The starting design is an antibody Fv set against a bacterial transcription regulator containing an AsnC/Lrp ligand-binding domain. Every structure and binding outcome here is a computational prediction, not a measurement.

Target: MSAKAFVMVKVEPAATRKVVEQLKKLSGAVVYEVLGPYDIVLDIEADTQKDLTAVLRNSVRTQVGVTVSVTCICF

Starting design: VH: EVQLQQSGAELVKPGASVKLSCKASGYSSDRYSFHWVKQRPGQGLEWIGLIKANYSKTYYNEKFKTRATLTVDKSSSTAYMQLSSLTSEDSAVYYCARAFLGAGSYLRAVWGTGTTVTVSS VL: QIVLTQSPALMAASPGEKVTITCSVSSSIVYAPLHWYQQKSETSPKPWIYGTSNLASGVPIRFSGSGSGTSYSLTISSLEAEDAATYYCQQGFMYPWTFGGGTKLEIK

Co-folded model of the target and the binder:
């Protein structure tokens, strides 16, 4: 059963381009650069909830320049 | 069950373009992607790219990015790959495959039987 | 891009022998399991092992997969004649998705 989330990400202003480029390399992710209280919205899917959690913990939240991430898990 | 019907064999001249099709029969979710894979005779598999059916978003292997164009017709559940500026190195079998898209995903969906493209003068 | 290197490229073994095929990954795959495909002559590839160790539907239990980080393997505990094929590893963690160069397994 697949897992899906939307993740709102805030980044340091100087790091936005680099973070966007790195996140675009992740399989299963669609990256939107947005205007508003957050800088990036990720539409991310994984084959399992375990895989989704692992990607968020190890490949999204650890990006240099990411200051806030808020995860909205889809049913 | 889902089956992928690929277009028939193509014989083309160097420098020409070819447009291959891949139609999914049966129910098709907009949460999947069509992938294209190249295999030259006696050689391995090479991923060309994908197109997401629900977003028409594409990702390409850099090797093919300037010559390949992936599209999808959502109403007919048909994916297309156009490959331009053909050379003899493009002579290969081209597979389409459908996968549920996700991080850590694999091409576990049904594979098409392939379309043979032969480029000869 | 992530490069997958399979070893050996070609091997032959007798029925009943244990066979191990390896796939080396150029960068550690964080929580991105490695996948295996079987391809027989003139047919499309078939999903064989997914998520490093899970057998696809219909795959005999004599097949197993293991590994982590940069080193993965497919093992056949007792080779059968029908196992003659080319086996490919594949990663789907990062774009571009990549395959190993393949291991052609022949029966002696």

Numbering runs sequentially along each chain, and binder residues are labelled heavy or light. CDR-L3 lies along target K25 to G28, with light G92, F93 and W97 hydrogen bonding to target S27. CDR-L1 rests on the target helix bearing A54 and N58, while CDR-H3 meets a target strand at E45. Each mutant is made from the running best, initially this design, and compared with it.

## Mutant 1

Q: Light Y31 rests on target A54, light P33 grazes target D51, and light F93 pairs backbones with target S27. Is it true that light Y31K, P33E and F93P would leave binding unaffected?

A: No, predicted binding drops, and no reliable pose emerges. Proline lacks a backbone NH and may disturb the pairing with target S27, though either new charge could also contribute.

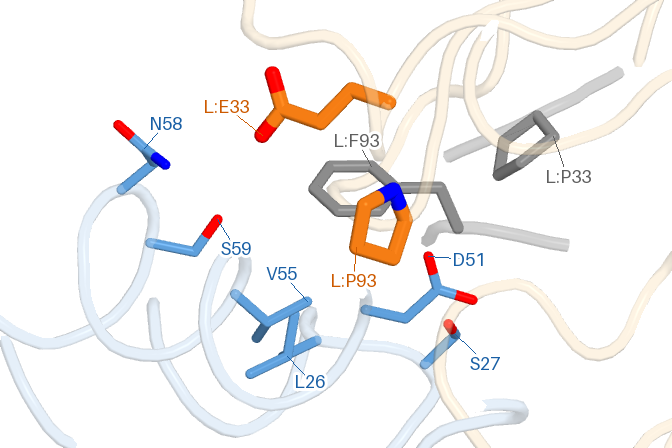
Light F93P and P33E near target S27, D51 and V55, with old side chains gray, new ones orange and target residues blue. Here and below, any dashes link polar atoms that lie close in one sampled model; some don't hold up in repeat predictions, and the text doesn't count them.

## Mutant 2

Q: Heavy G102 and S105 brush target D47, while light Y95 lies on target L26 and S27 and hydrogen bonds to the target backbone at K25 and G28. If heavy G102N, heavy S105W and light Y95Q were made, would binding suffer?

A: Yes, binding is predicted to suffer. The new contacts are uncertain, but glutamine probably cannot replace the tyrosine ring's broad packing surface.

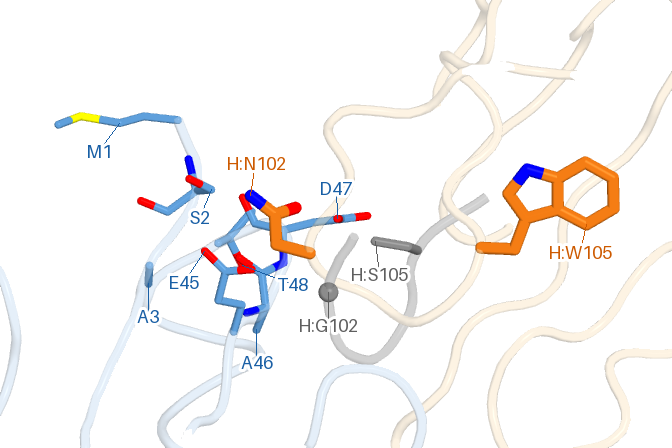
Heavy G102N and S105W, overlaid on the earlier pose, near target S2, E45 and D47.

## Mutant 3

Q: Heavy G102 skims target S27, G28 and E45 to D47, and light Y95 follows the target's K25 to G28 stretch. Up, down or flat: how does heavy G102H with light Y95Q affect binding?

A: Sharply down, in the prediction, with no dependable pose. A rigid histidine ring may crowd the space where glycine fits, compounding the tyrosine's loss.

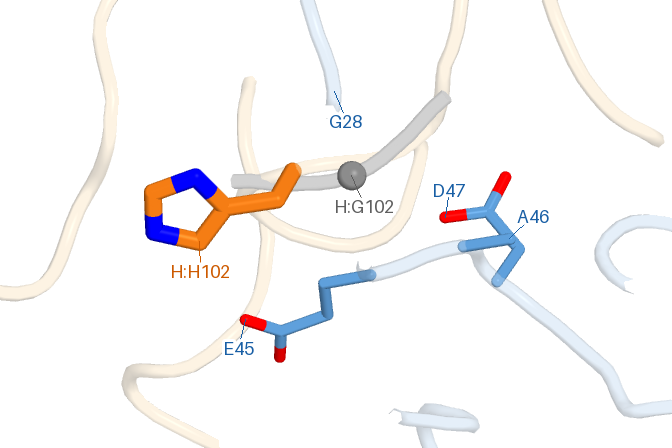
Heavy G102H beside target G28 and E45 to D47.

## Mutant 4

Q: Heavy G102 and Y106 lightly contact target D47, and light Y95 covers target L26 and S27. What's the binding outcome of heavy G102P, heavy Y106Q and light Y95H?

A: A predicted reduction, with the placement unresolved. Proline may restrict the bend of CDR-H3, and histidine, although aromatic, lacks tyrosine's reach.

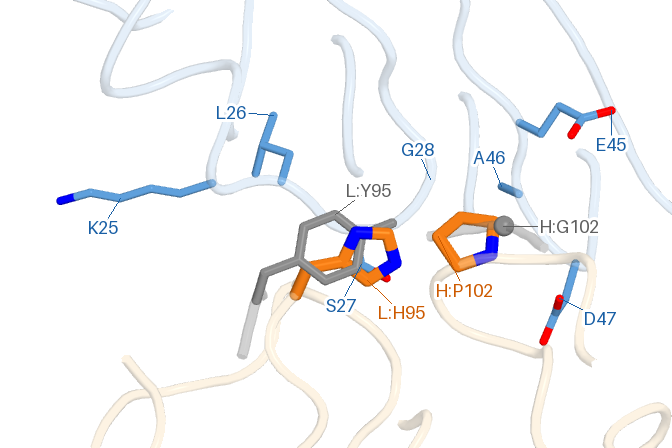
Light Y95H and heavy G102P, overlaid on the earlier pose, near target S27, G28 and E45.

## Mutant 5

Q: Light Y31 sits against target A54, and light Y95 both packs and hydrogen bonds around target S27. Would light Y31L and Y95I leave binding unaffected?

A: No, computed binding falls, and the pose is uncertain. Both replacements are hydrophobic, suggesting that a greasy side chain alone is insufficient at one or both sites.

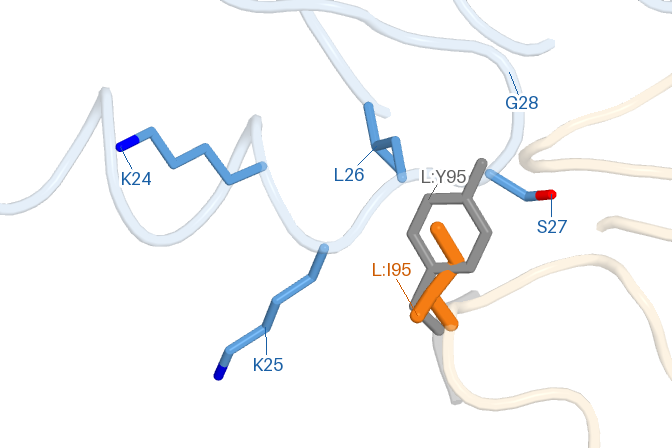
Light Y95I, overlaid on the earlier pose, along target K24 to G28.

## Mutant 6

Q: Heavy Y55 has no lasting target contact, and heavy Y106 just reaches target D47. If heavy Y55V and Y106W were made, would binding suffer?

A: Yes, modelled binding suffers. No trustworthy pose results, and the sparse original contacts do not explain the loss.

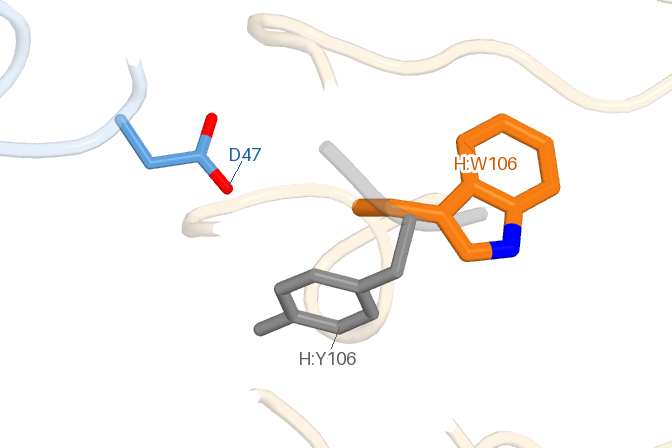
Heavy Y106W, overlaid on the earlier pose, beside target D47.

## Mutant 7

Q: Heavy R31 grazes target E45, heavy S105 grazes target D47, and light W97 hydrogen bonds to target S27. Do heavy R31H, heavy S105K and light W97T send binding up, down or flat?

A: Down, as computed, with no clear placement. Threonine is probably too short to keep tryptophan's bond, and a lysine near the acidic target D47 does not appear to compensate.

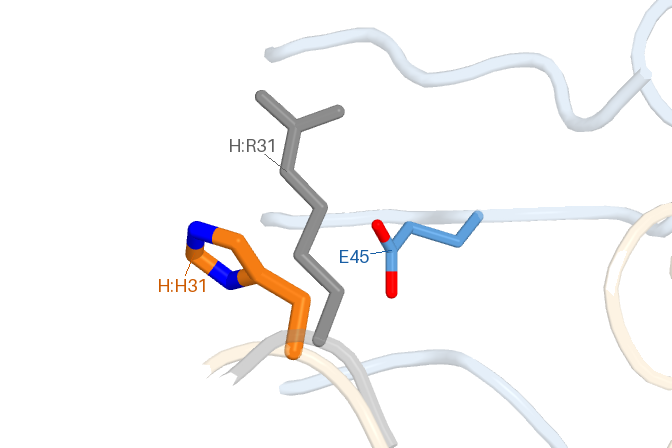
Heavy R31H, overlaid on the earlier pose, near target E45.

## Mutant 8

Q: Heavy Y106 brushes target D47, and the backbone of light G92 bonds to target S27. What's the binding outcome of heavy Y106F with light G92R?

A: A reduction is predicted, and the contacts cannot be assigned. Arginine may crowd CDR-L3, or the missing tyrosine hydroxyl may matter.

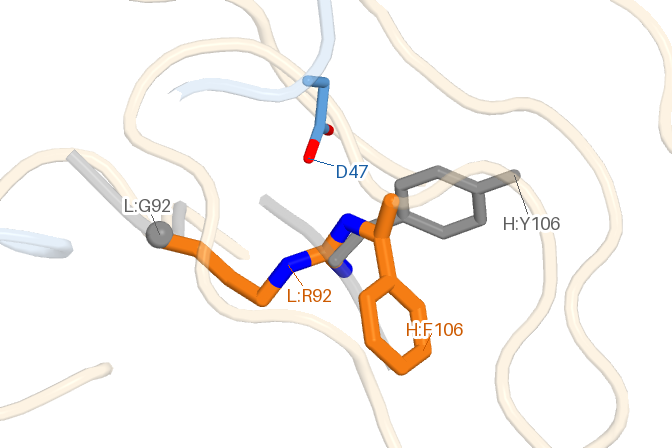
Heavy Y106F and light G92R, overlaid on the earlier pose, with target D47.

## Mutant 9

Q: Heavy G102 skims target E45 to D47, and light Y95 bonds to the backbone of target G28. Is it true that heavy G102S with light Y95F would leave binding unaffected?

A: No, expected binding drops, without a settled pose, so the starting design remains the running best. Phenylalanine lacks the hydroxyl that presumably reaches target G28, but serine's added bulk could equally be responsible.

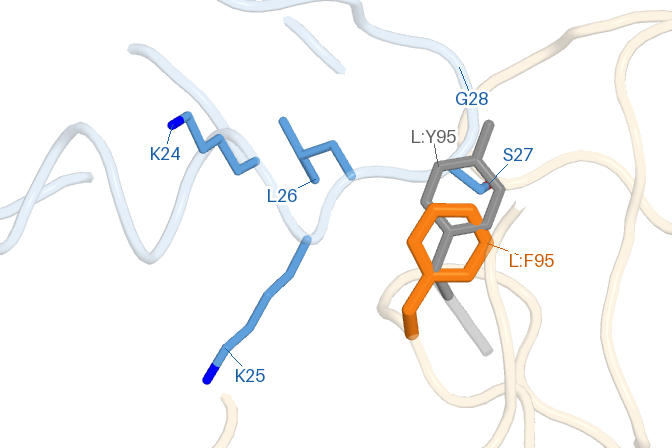
Light Y95F along target K24 to G28.

## Mutant 10

Q: Light Y31 leans on target A54, and light F93 pairs backbones with target S27. If light Y31N and F93L were made, would binding suffer?

A: No, predicted binding actually improves, and both mutations enter the running best. Light L93 keeps the backbone bond and nestles against target L26 and V55, while light N31 only grazes target N58. Branched leucine may fit this hydrophobic patch better than a flat ring, although its effect is not isolated.

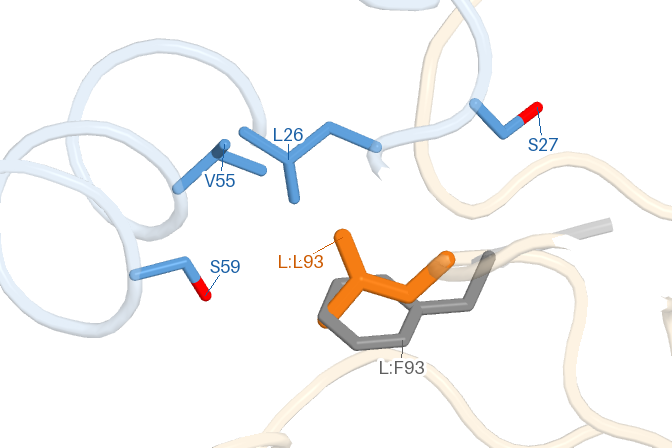
Light F93L near target L26, S27 and V55.

## Mutant 11

Q: Heavy A103 pairs backbones with target E45 and touches target V55. Light A32 has no stable contact, and light P33 skims target D51. Up, down or flat: how do heavy A103G, light A32N and light P33Y affect binding?

A: Strongly up, in the prediction, and all three carry forward. Light N32 hydrogen bonds to target D51, light Y33 lies against target D51 and V55, and the heavy G103 backbone bonds to target D47. Light V30 also gains target A54, while light L93 loses target V55 and heavy S105 loses a bond to target D47. The gain plausibly comes from CDR-L1 covering the helix more fully, offering an amide to the aspartate and a ring to the valine.

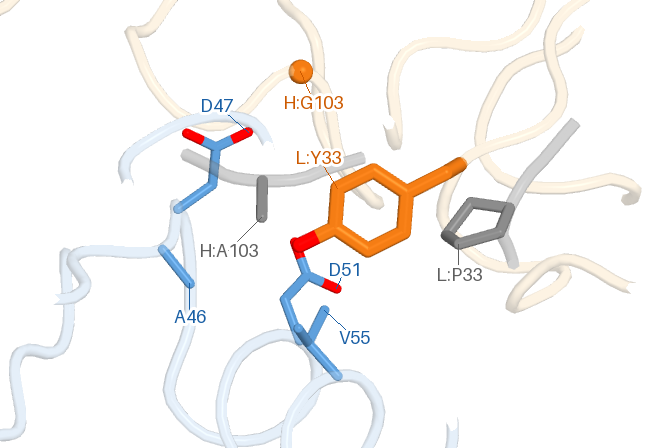
Heavy A103G and light P33Y near target D47, D51 and V55, with the old binder overlaid on the new pose.

## Mutant 12

Q: Heavy L101 brushes target S27, G28 and E45, and light N31 now has no steady partner. What's the binding outcome of heavy L101S with light N31Y?

A: No meaningful shift is predicted, and the running best stays. Heavy S101 grazes only target G28, while light Y31 hydrogen bonds to target K50. Both positions may be tolerant here, or a small loss and gain may cancel.

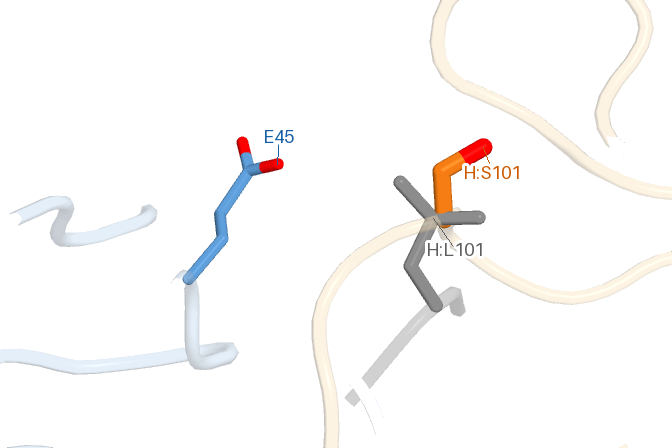
Heavy L101S near target E45.

## Mutant 13

Q: Heavy L101 skims target E45, while the backbones of heavy G103 and light G92 bond to target D47 and S27, respectively. Would heavy L101R, heavy G103L and light G92D leave binding unaffected?

A: No, modelled binding drops steeply. Yet heavy R101 forms a salt bridge with target E45, heavy L103 packs against target S27, A46 and V55 and adds backbone bonds, and light D92 keeps its bond. Light V30 loses target A54, but the contacts overall do not explain the result. Replacing two glycines may introduce strain that outweighs the additions.

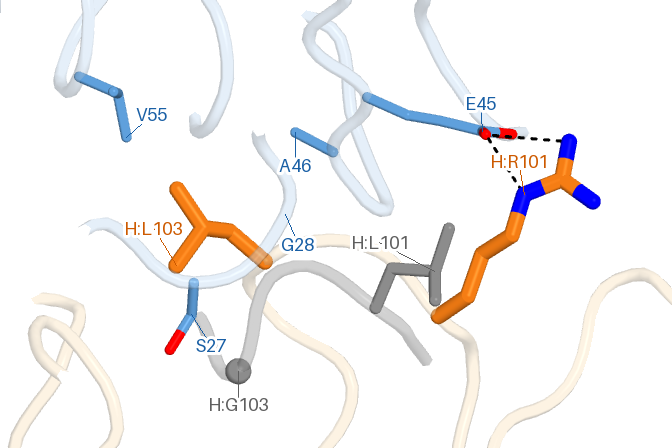
Heavy G103L and L101R near target S27, E45 and V55, with the old binder overlaid on the new pose.

## Mutant 14

Q: Neither heavy S33 nor heavy R108 consistently touches the target. If heavy S33A and R108I were made, would binding suffer?

A: No, computed binding improves, and this becomes the running best. Neither new residue makes a steady contact, but heavy Y106 now rests on target S27 and bonds to the target G28 backbone, and the light S28 backbone bonds to target N58. The effect is probably indirect, through repositioned loops.

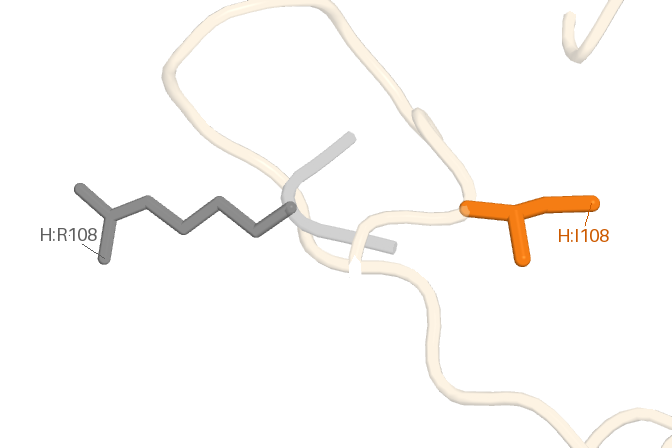
Heavy R108I, with the old binder overlaid on the new pose and no target residue close enough to draw.

## Mutant 15

Q: Heavy Y106 bonds to target G28, light Y33 covers target V55, and light L93 sits against target L26 and, once more, V55. Do heavy Y106F, light Y33K and light L93Y send binding up, down or flat?

A: Far down, by prediction, with no reliable pose, so none is kept. Phenylalanine cannot make the hydroxyl's bond, and a charge and a bulkier ring probably suit the patch around target V55 poorly.

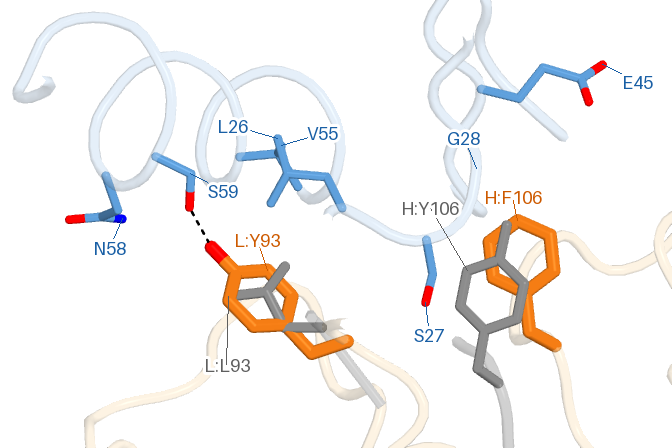
Light L93Y and heavy Y106F near target L26, G28 and V55.

## Mutant 16

Q: Heavy L101 now lies along target E45 to D47, heavy G102 grazes target D47, and heavy Y106 holds target S27 and G28. What's the binding outcome of heavy L101F, G102Y and Y106R?

A: A large predicted reduction, with the pose unresolved and the running best unchanged. Adjacent new rings may overfill CDR-H3, while arginine probably cannot reproduce tyrosine's fit on the target loop.

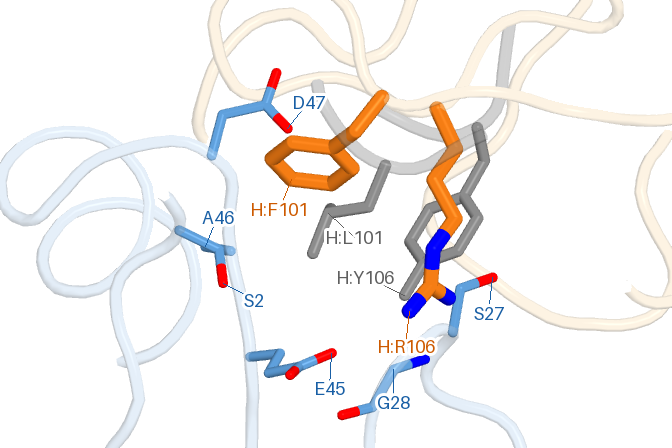
Heavy L101F and Y106R, overlaid on the earlier pose, near target S27, G28 and E45 to D47.

## What the predictions favor

The overall best is mutant 14, predicted to bind far better than the starting design. It carries heavy S33A, A103G and R108I with light Y31N, A32N, P33Y and F93L.

Final design: VH: EVQLQQSGAELVKPGASVKLSCKASGYSSDRYAFHWVKQRPGQGLEWIGLIKANYSKTYYNEKFKTRATLTVDKSSSTAYMQLSSLTSEDSAVYYCARAFLGGGSYLIAVWGTGTTVTVSS VL: QIVLTQSPALMAASPGEKVTITCSVSSSIVNNYLHWYQQKSETSPKPWIYGTSNLASGVPIRFSGSGSGTSYSLTISSLEAEDAATYYCQQGLMYPWTFGGGTKLEIK

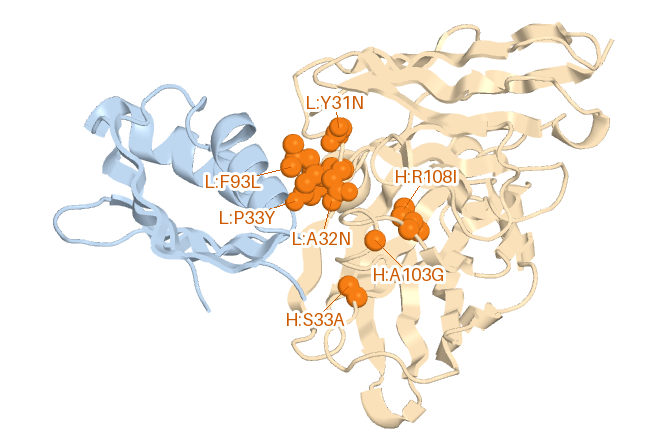
The whole final complex, with the target pale blue, the binder pale orange and side chains that differ from the start as orange spheres.

Because mutations always come in groups, preferences at single positions are inferences. The predictions favor a CDR-L3 anchored around target S27, using backbone bonds from light G92, L93 and Y95, the ring of light Y95 and a side-chain bond from light W97. The hydrophobic patch at target L26, A54 and V55 suits light L93, V30 and Y33. Its polar edges suit small, neutral hydrogen bonders: light N32 for target D47 and D51, and light S28 for target N58.

In CDR-H3, the predictions favor glycine at heavy 102 and 103, and tyrosine at heavy 106 to reach target G28. They disfavor combinations that replace light Y95 or heavy Y106, put a charge at light 33 or 92, or enlarge those CDR-H3 glycines, even when the added bulk makes new contacts.